# Fitting a nanobody to a bacterial stress protein domain

A protein surface that mixes exposed backbone, oily side chains and charged groups makes competing demands on a binder. The binder must cover the hydrophobic patches while replacing the hydrogen bonds that polar atoms lose when water leaves. Here that surface belonged to a general stress protein 17M-like domain-containing protein from Chloroflexota.

Target sequence: MSTYQNPNPQQTPIVAGVFQSENQAKVAVDELRKHNFAHDQIGVAIPEKSQVDSLSQDFMKLGVPQQQASYYESEFNSGHIVVSVRPDGREGEAEHILRDSGGYDQGEKKMGEEPPMKNEGER

Starting nanobody: EVQLVESGGGLVQPGGSLRLSCAASGFKFDGYQMSWVRQAPGKGLEWVATILPTPAFADYVDSVKGRFTISRDNAKKSLYLQMNSLRAEDTAVYYCAKHSILGAGIDYRGQGTLVTVSS

Predicted structure:
Amino acid sequence: MSTYQNPNPQQTPIVAGVFQSENQAKVAVDELRKHNFAHDQIGVAIPEKSQVDSLSQDFMKLGVPQQQASYYESEFNSGHIVVSVRPDGREGEAEHILRDSGGYDQGEKKMGEEPPMKNEGER
Amino acid sequence: EVQLVESGGGLVQPGGSLRLSCAASGFKFDGYQMSWVRQAPGKGLEWVATILPTPAFADYVDSVKGRFTISRDNAKKSLYLQMNSLRAEDTAVYYCAKHSILGAGIDYRGQGTLVTVSS
């Protein structure tokens, strides 16, 4: 709608996380909203439901480098959910919330993976 | 082609109720975040309520919490706004709006339906 969010080469890029389950994505969205990220700052791309011509091009239009945008498209095409956030200066907070909710990004290992605990793991 | 057609507006007395409907076509409705926005006479657009595609979840501007309920029927490709306890300040043209996938805001809205709350 009426927006002055015109693409600007110096604008902070969208922050995103990949989620293997809808429940984890829901937790992420709920936490973002609790921390006052507005609905127009949050996007959710769902492989079986969202109809997108090129997710990578959509990310690149929002300032995400091509390699990272291609990663998100590859994860989306593999059946994974992508949650994105326009951070408006709160990039670290958005990344932290996405990660704490089970989200992962390019260059990260499998999220939620725990070492097997042998017999005792008093914590 | 994306089309959003609102209906259900009308004249109602303060304290009354209305249910707005929005028929959507031209896109995979169930995959998109949807909102109701409104424009009161002489004012700009105000966000009213949003419902997510997955998980199904709703949020509201403070002034309508407890009075309005957004819902969707993905099988009917329809978005709804149940408005109870209407007040004069709720008078506006109400628009059904579709969000873009990546949080870049609303990319389409309908022509709107007028709600007038008046004694």

All structures were modeled, so every effect on binding is a prediction rather than a measurement. Numbering runs sequentially along each chain, without an antibody scheme, and residues belong to the binder unless labeled as the target's. Each candidate was built on the baseline, the best design up to that point.

## 1. F57->K + L102->I + G103->Q

Under these three mutations, predicted affinity fell sharply. In CDR3, L102 had rested against target L55, D58, F59 and L62, while the G103 backbone hydrogen-bonded to target R86. The candidate could not be placed reliably, leaving the cause unresolved.

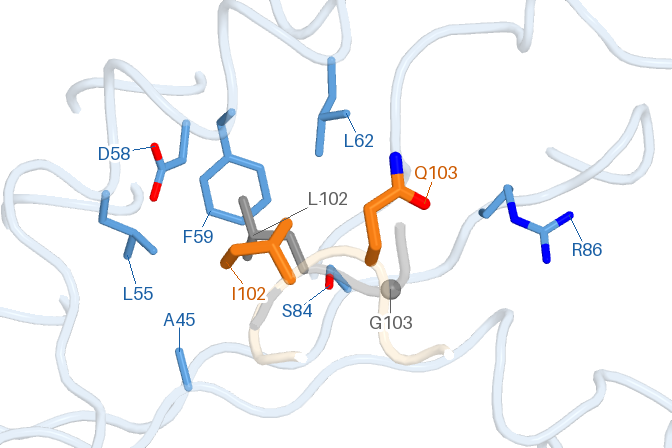
L102->I and G103->Q, with old side chains gray, new ones orange, and target residues including L55, F59, L62 and R86 blue. The close-ups each come from a single predicted structure, whose polar contacts are dashed; the text counts only contacts that most of the models share.

## 2. A56->F

A56->F likely favored complex formation. This CDR2 alanine had no lasting contact, whereas phenylalanine reached target K26, plausibly using the lysine's long hydrocarbon stem as a packing surface. The candidate became the baseline.

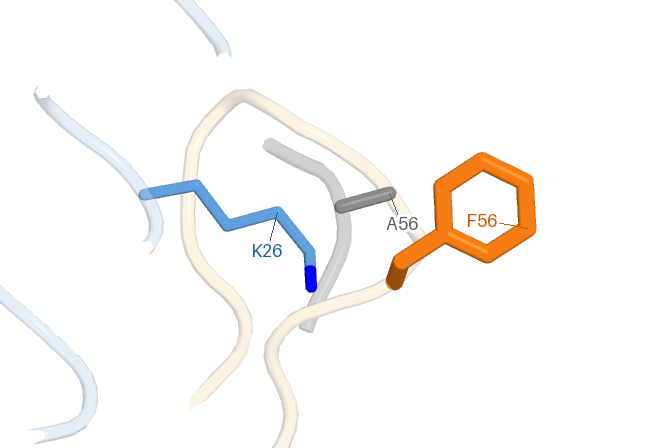
A56->F beside target K26.

## 3. P53->Q + F57->I + I101->P

This triple variant showed poorer predicted binding. Q53 gained a hydrogen bond to the backbone of target V44, but I57 lost phenylalanine's packing against the target helix bearing K26 and V29. P101 also gave up target A45 and S50. The lost packing may have outweighed the new bond.

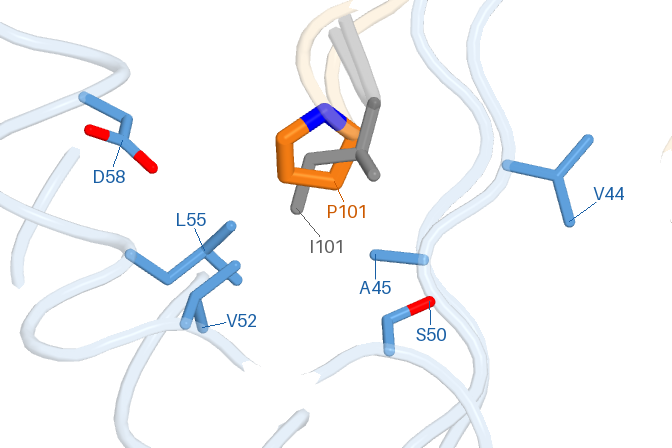
I101->P near target V44, A45, S50 and V52.

## 4. D30->S

D30->S appeared detrimental to modeled binding. The CDR1 aspartate had only grazed target K49, and serine hydrogen-bonded to that residue's backbone. Other contacts shifted, including those around target H39, but did not clearly explain the decline.

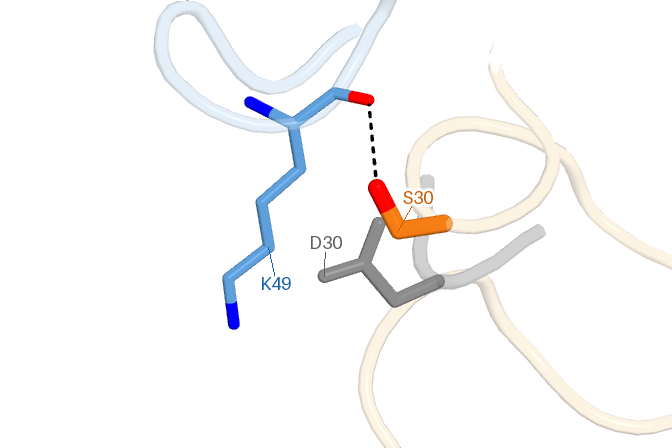
D30->S beside target K49.

## 5. P53->Q

If P53->Q were made alone, binding would probably improve. Glutamine preserved this CDR2 position's packing against target I46 and added a hydrogen bond to the backbone of target V44. Its amide offered the strand a polar partner that proline's ring could not. The mutation was carried forward.

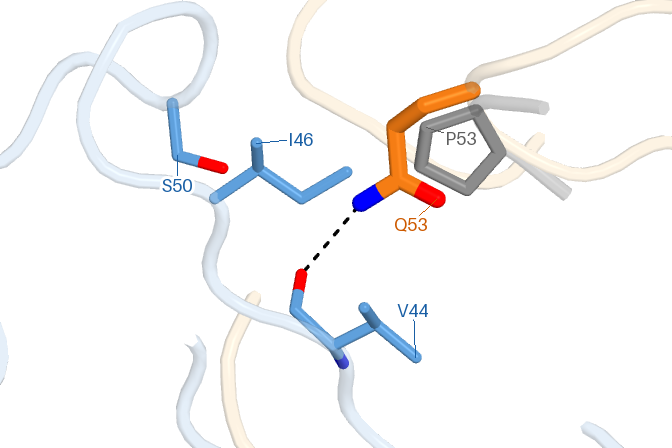
P53->Q with target V44, I46 and S50.

## 6. F57->I

Under F57->I, computed affinity dropped steeply. The CDR2 ring had lain against target V29 and D30, while the smaller isoleucine only skimmed that helix. I101 also lost its backbone hydrogen bond with target V44, suggesting that, in this baseline, the disturbance spread to CDR3.

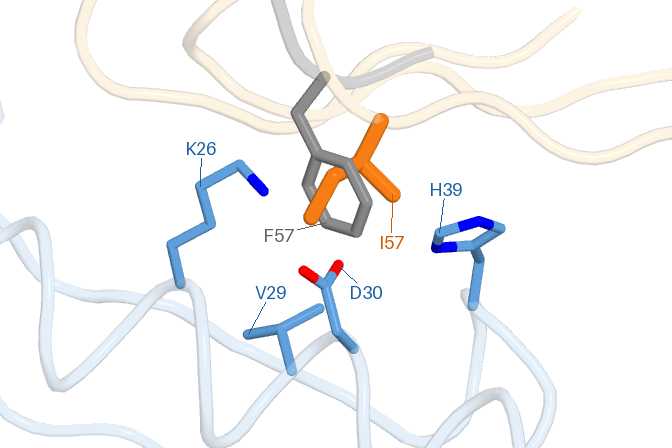
F57->I near target K26, V29, D30 and H39.

## 7. Q33->E

Q33->E likely disfavored complex formation. This CDR1 position's hydrogen bond moved from the backbone of target I42 to that of target V44, and I101 lost its own bond there. Charged glutamate cannot donate a hydrogen bond as glutamine does, which may have forced the rearrangement.

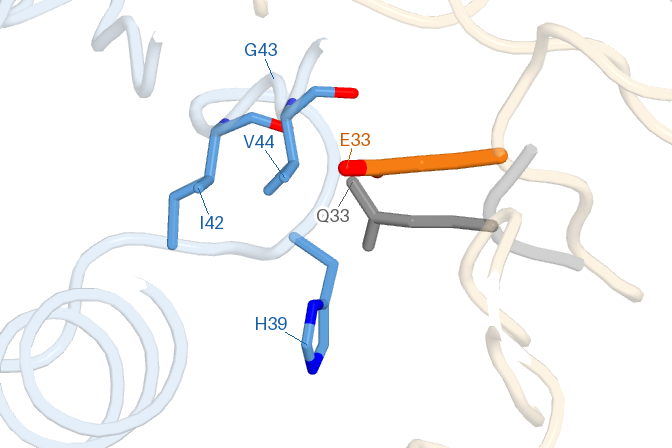
Q33->E with target H39, I42, G43 and V44.

## 8. Q53->V + H99->T + L102->F

This variant showed much poorer predicted binding. Valine removed the Q53 hydrogen bond to target V44, and threonine lost the H99 contacts with target H39 and D40. F102 still occupied the hydrophobic patch but no longer touched target D58. No single mutation could be blamed.

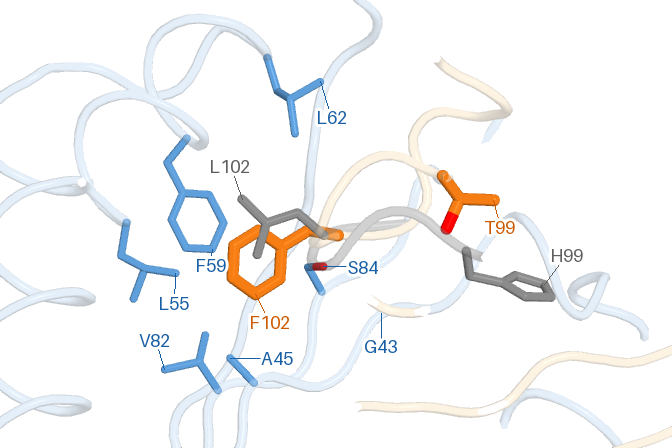
L102->F and H99->T, with target residues including L55, F59, L62 and S84.

## 9. K28->T + L52->Y + G105->E

Together, these mutations appeared beneficial to modeled binding. L52 had merely brushed target V29, whereas tyrosine packed against target V29, H39 and V44 and hydrogen-bonded to the histidine, suiting a partly oily, partly polar spot. In CDR3, E105 formed a salt bridge with target R86. In CDR1, T28 kept contact with target Q51 but released target E48 and K49. All three entered the baseline, their separate contributions unknown.

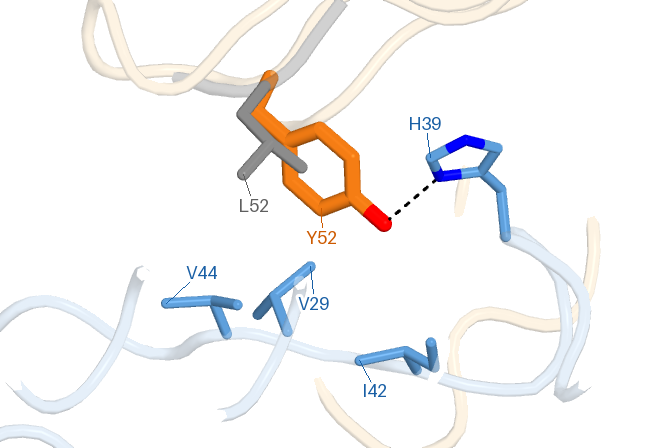
L52->Y among target V29, H39, I42 and V44.

## 10. H99->E

If H99->E were made, binding would probably be severely compromised. The CDR3 histidine had packed against target D40, a contact that glutamate lost, perhaps through repulsion between like charges. The hydrogen bonds from Q33 to target H39 and from G103 to target R86 also disappeared.

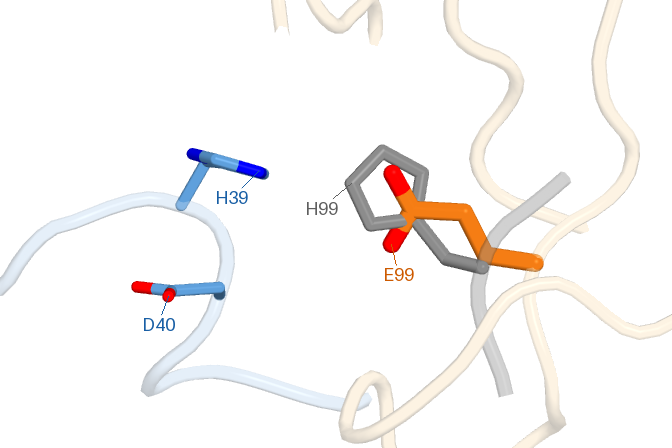
H99->E beside target H39 and D40.

## 11. F57->I + H99->L + S100->G

Under this combination, predicted affinity moved far downward. Position 57 remained in light contact, and position 100 had no stable partner before or after. Leucine lost the H99 contact with target D40, while Q33, Y52 and D59 lost hydrogen bonds to target H39. That polar region could apparently be disrupted without adding a charge.

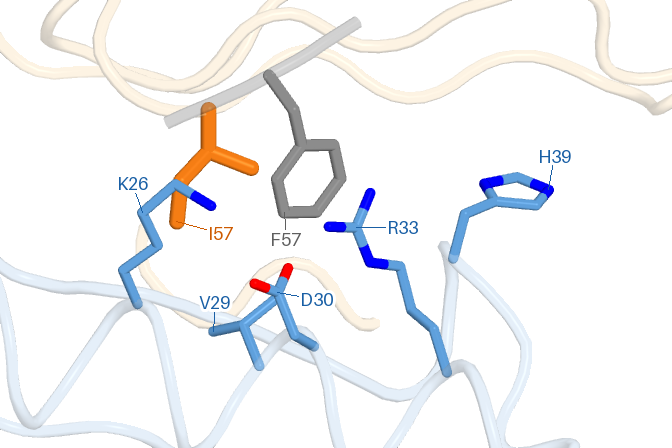
F57->I with target K26, V29, D30, R33 and H39.

## 12. F57->I + H99->T + G103->D

These mutations likely disfavored complex formation strongly. I57 settled against target K26 and V29, but T99 lost target D40, and D103 lacked glycine's backbone hydrogen bond to target R86. The new carboxylate also lay near target D40, a potentially repulsive pairing.

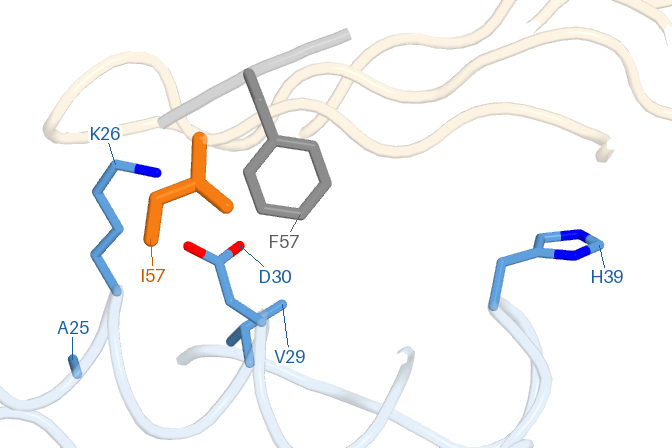
F57->I near target A25, K26, V29 and D30.

## 13. H99->K + G103->H

The double variant showed poorer computed binding. K99 traded packing against target D40 for a hydrogen bond to target H39. H103 reached target I14, L62 and R86 but lost the backbone bond to the arginine. Q33 and Y52 also stopped bonding to target H39, so the added surface may have cost polar complementarity.

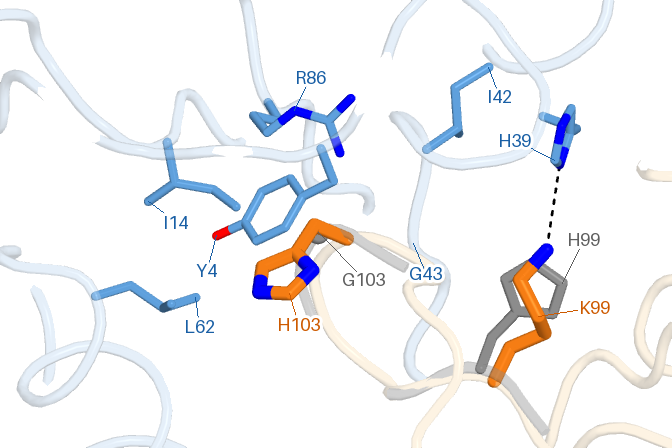
G103->H and H99->K with target I14, H39, L62 and R86.

## 14. I101->R + G103->F + A104->G

These CDR3 mutations appeared detrimental to predicted binding. R101 exchanged packing against target A45, S50 and V52 for a salt bridge with target D58. F103 covered a patch including target I14 and L62 but lost the backbone bond to target R86, and G104 made only glancing contact. Losses around target H39 may again have offset the gains.

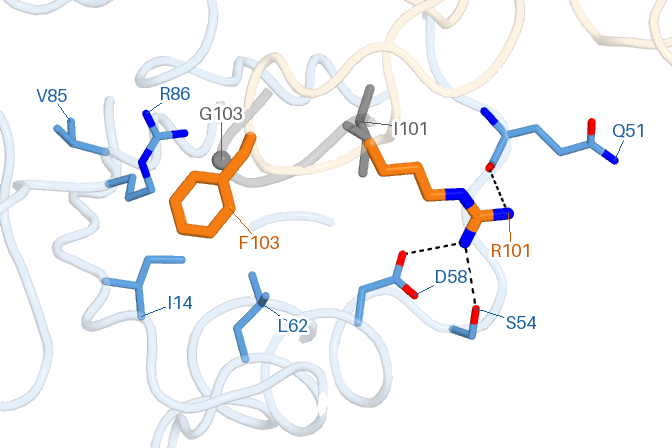
G103->F and I101->R with target I14, D58, L62 and R86.

## 15. Y32->L

If Y32->L were made, binding would probably be compromised. The CDR1 tyrosine had hydrogen-bonded to the backbone of target Q51. Leucine, shorter and lacking a hydroxyl, found no stable contact, and I101 slipped away from target S50 in the same target loop.

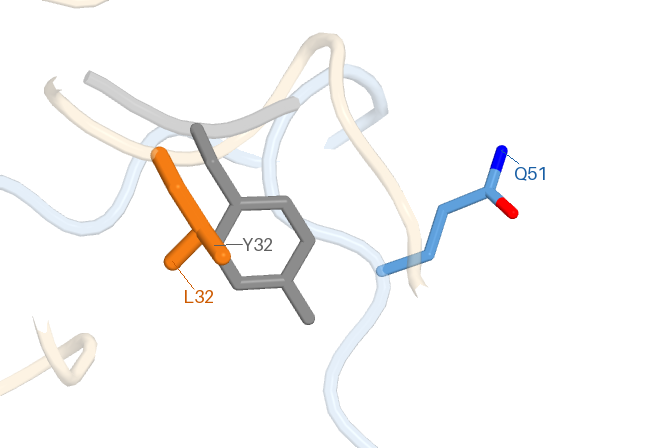
Y32->L beside target Q51.

## 16. A104->G

Under A104->G alone, predicted affinity rose. Alanine's packing against target D40 and I42 faded, but backbone-to-backbone hydrogen bonds formed between I101 and target V44 and between G103 and target I42. Glycine's small size and flexibility probably let CDR3 align with the strand. This became the baseline.

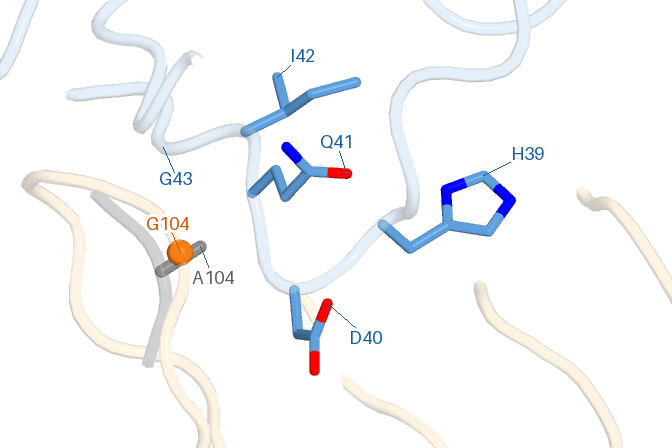
A104->G alongside target H39, D40, Q41, I42 and G43.

## 17. F57->I + I101->L

This pair likely favored complex formation. I57 packed against target K26 as well as target V29. L101 retained target A45, S50 and V52 but lost its packing and backbone bond with target V44, while the G31 and Q53 backbones gained hydrogen bonds to target K49. Both mutations were kept. Since F57->I alone had fared badly earlier, its effect may have depended on L101 or on the intervening mutations.

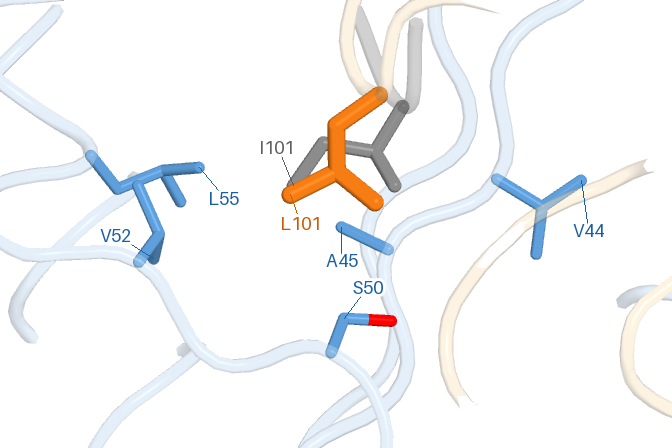
I101->L with target V44, A45, S50, V52 and L55.

## What the target favored

Candidate 17 was the best design overall, with far better predicted binding than the start and a confidently modeled interface. It carried K28->T + L52->Y + P53->Q + A56->F + F57->I + I101->L + A104->G + G105->E.

Final sequence: EVQLVESGGGLVQPGGSLRLSCAASGFTFDGYQMSWVRQAPGKGLEWVATIYQTPFIADYVDSVKGRFTISRDNAKKSLYLQMNSLRAEDTAVYYCAKHSLLGGEIDYRGQGTLVTVSS

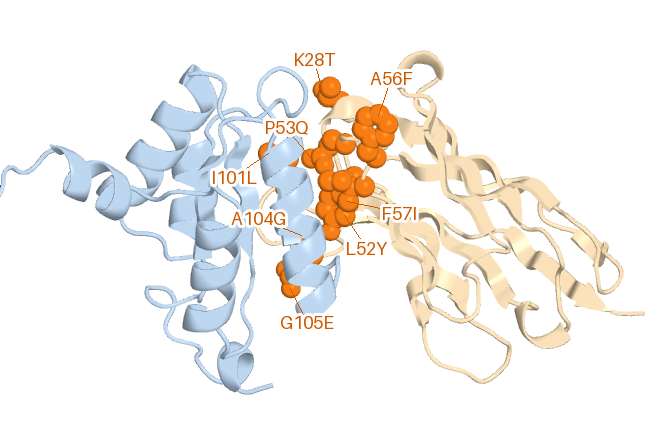
The final complex, with the target pale blue, the binder pale orange, and side chains that differ from the start as orange spheres.

The predictions favored hydrogen bonding along the target's I42 to V44 strand, through glutamines at 33 and 53 and a CDR3 backbone with glycines at 103 and 104. Hydrophobic packing flanked those bonds: F56 and I57 met the target helix around K26, L101 covered target A45 and V52, and L102 sat against target L55, F59 and L62. On the polar side, Y52 and D59 engaged target H39, H99 met target D40, and E105 paired with target R86.

The models argued against glutamate at 33 or 99, serine at 30 and leucine at 32. Every candidate that replaced H99, L102 or G103 also fared worse, although the last two were only changed in combinations. Above all, the predictions favored added bulk only where it spared the polar network around target H39 and D40.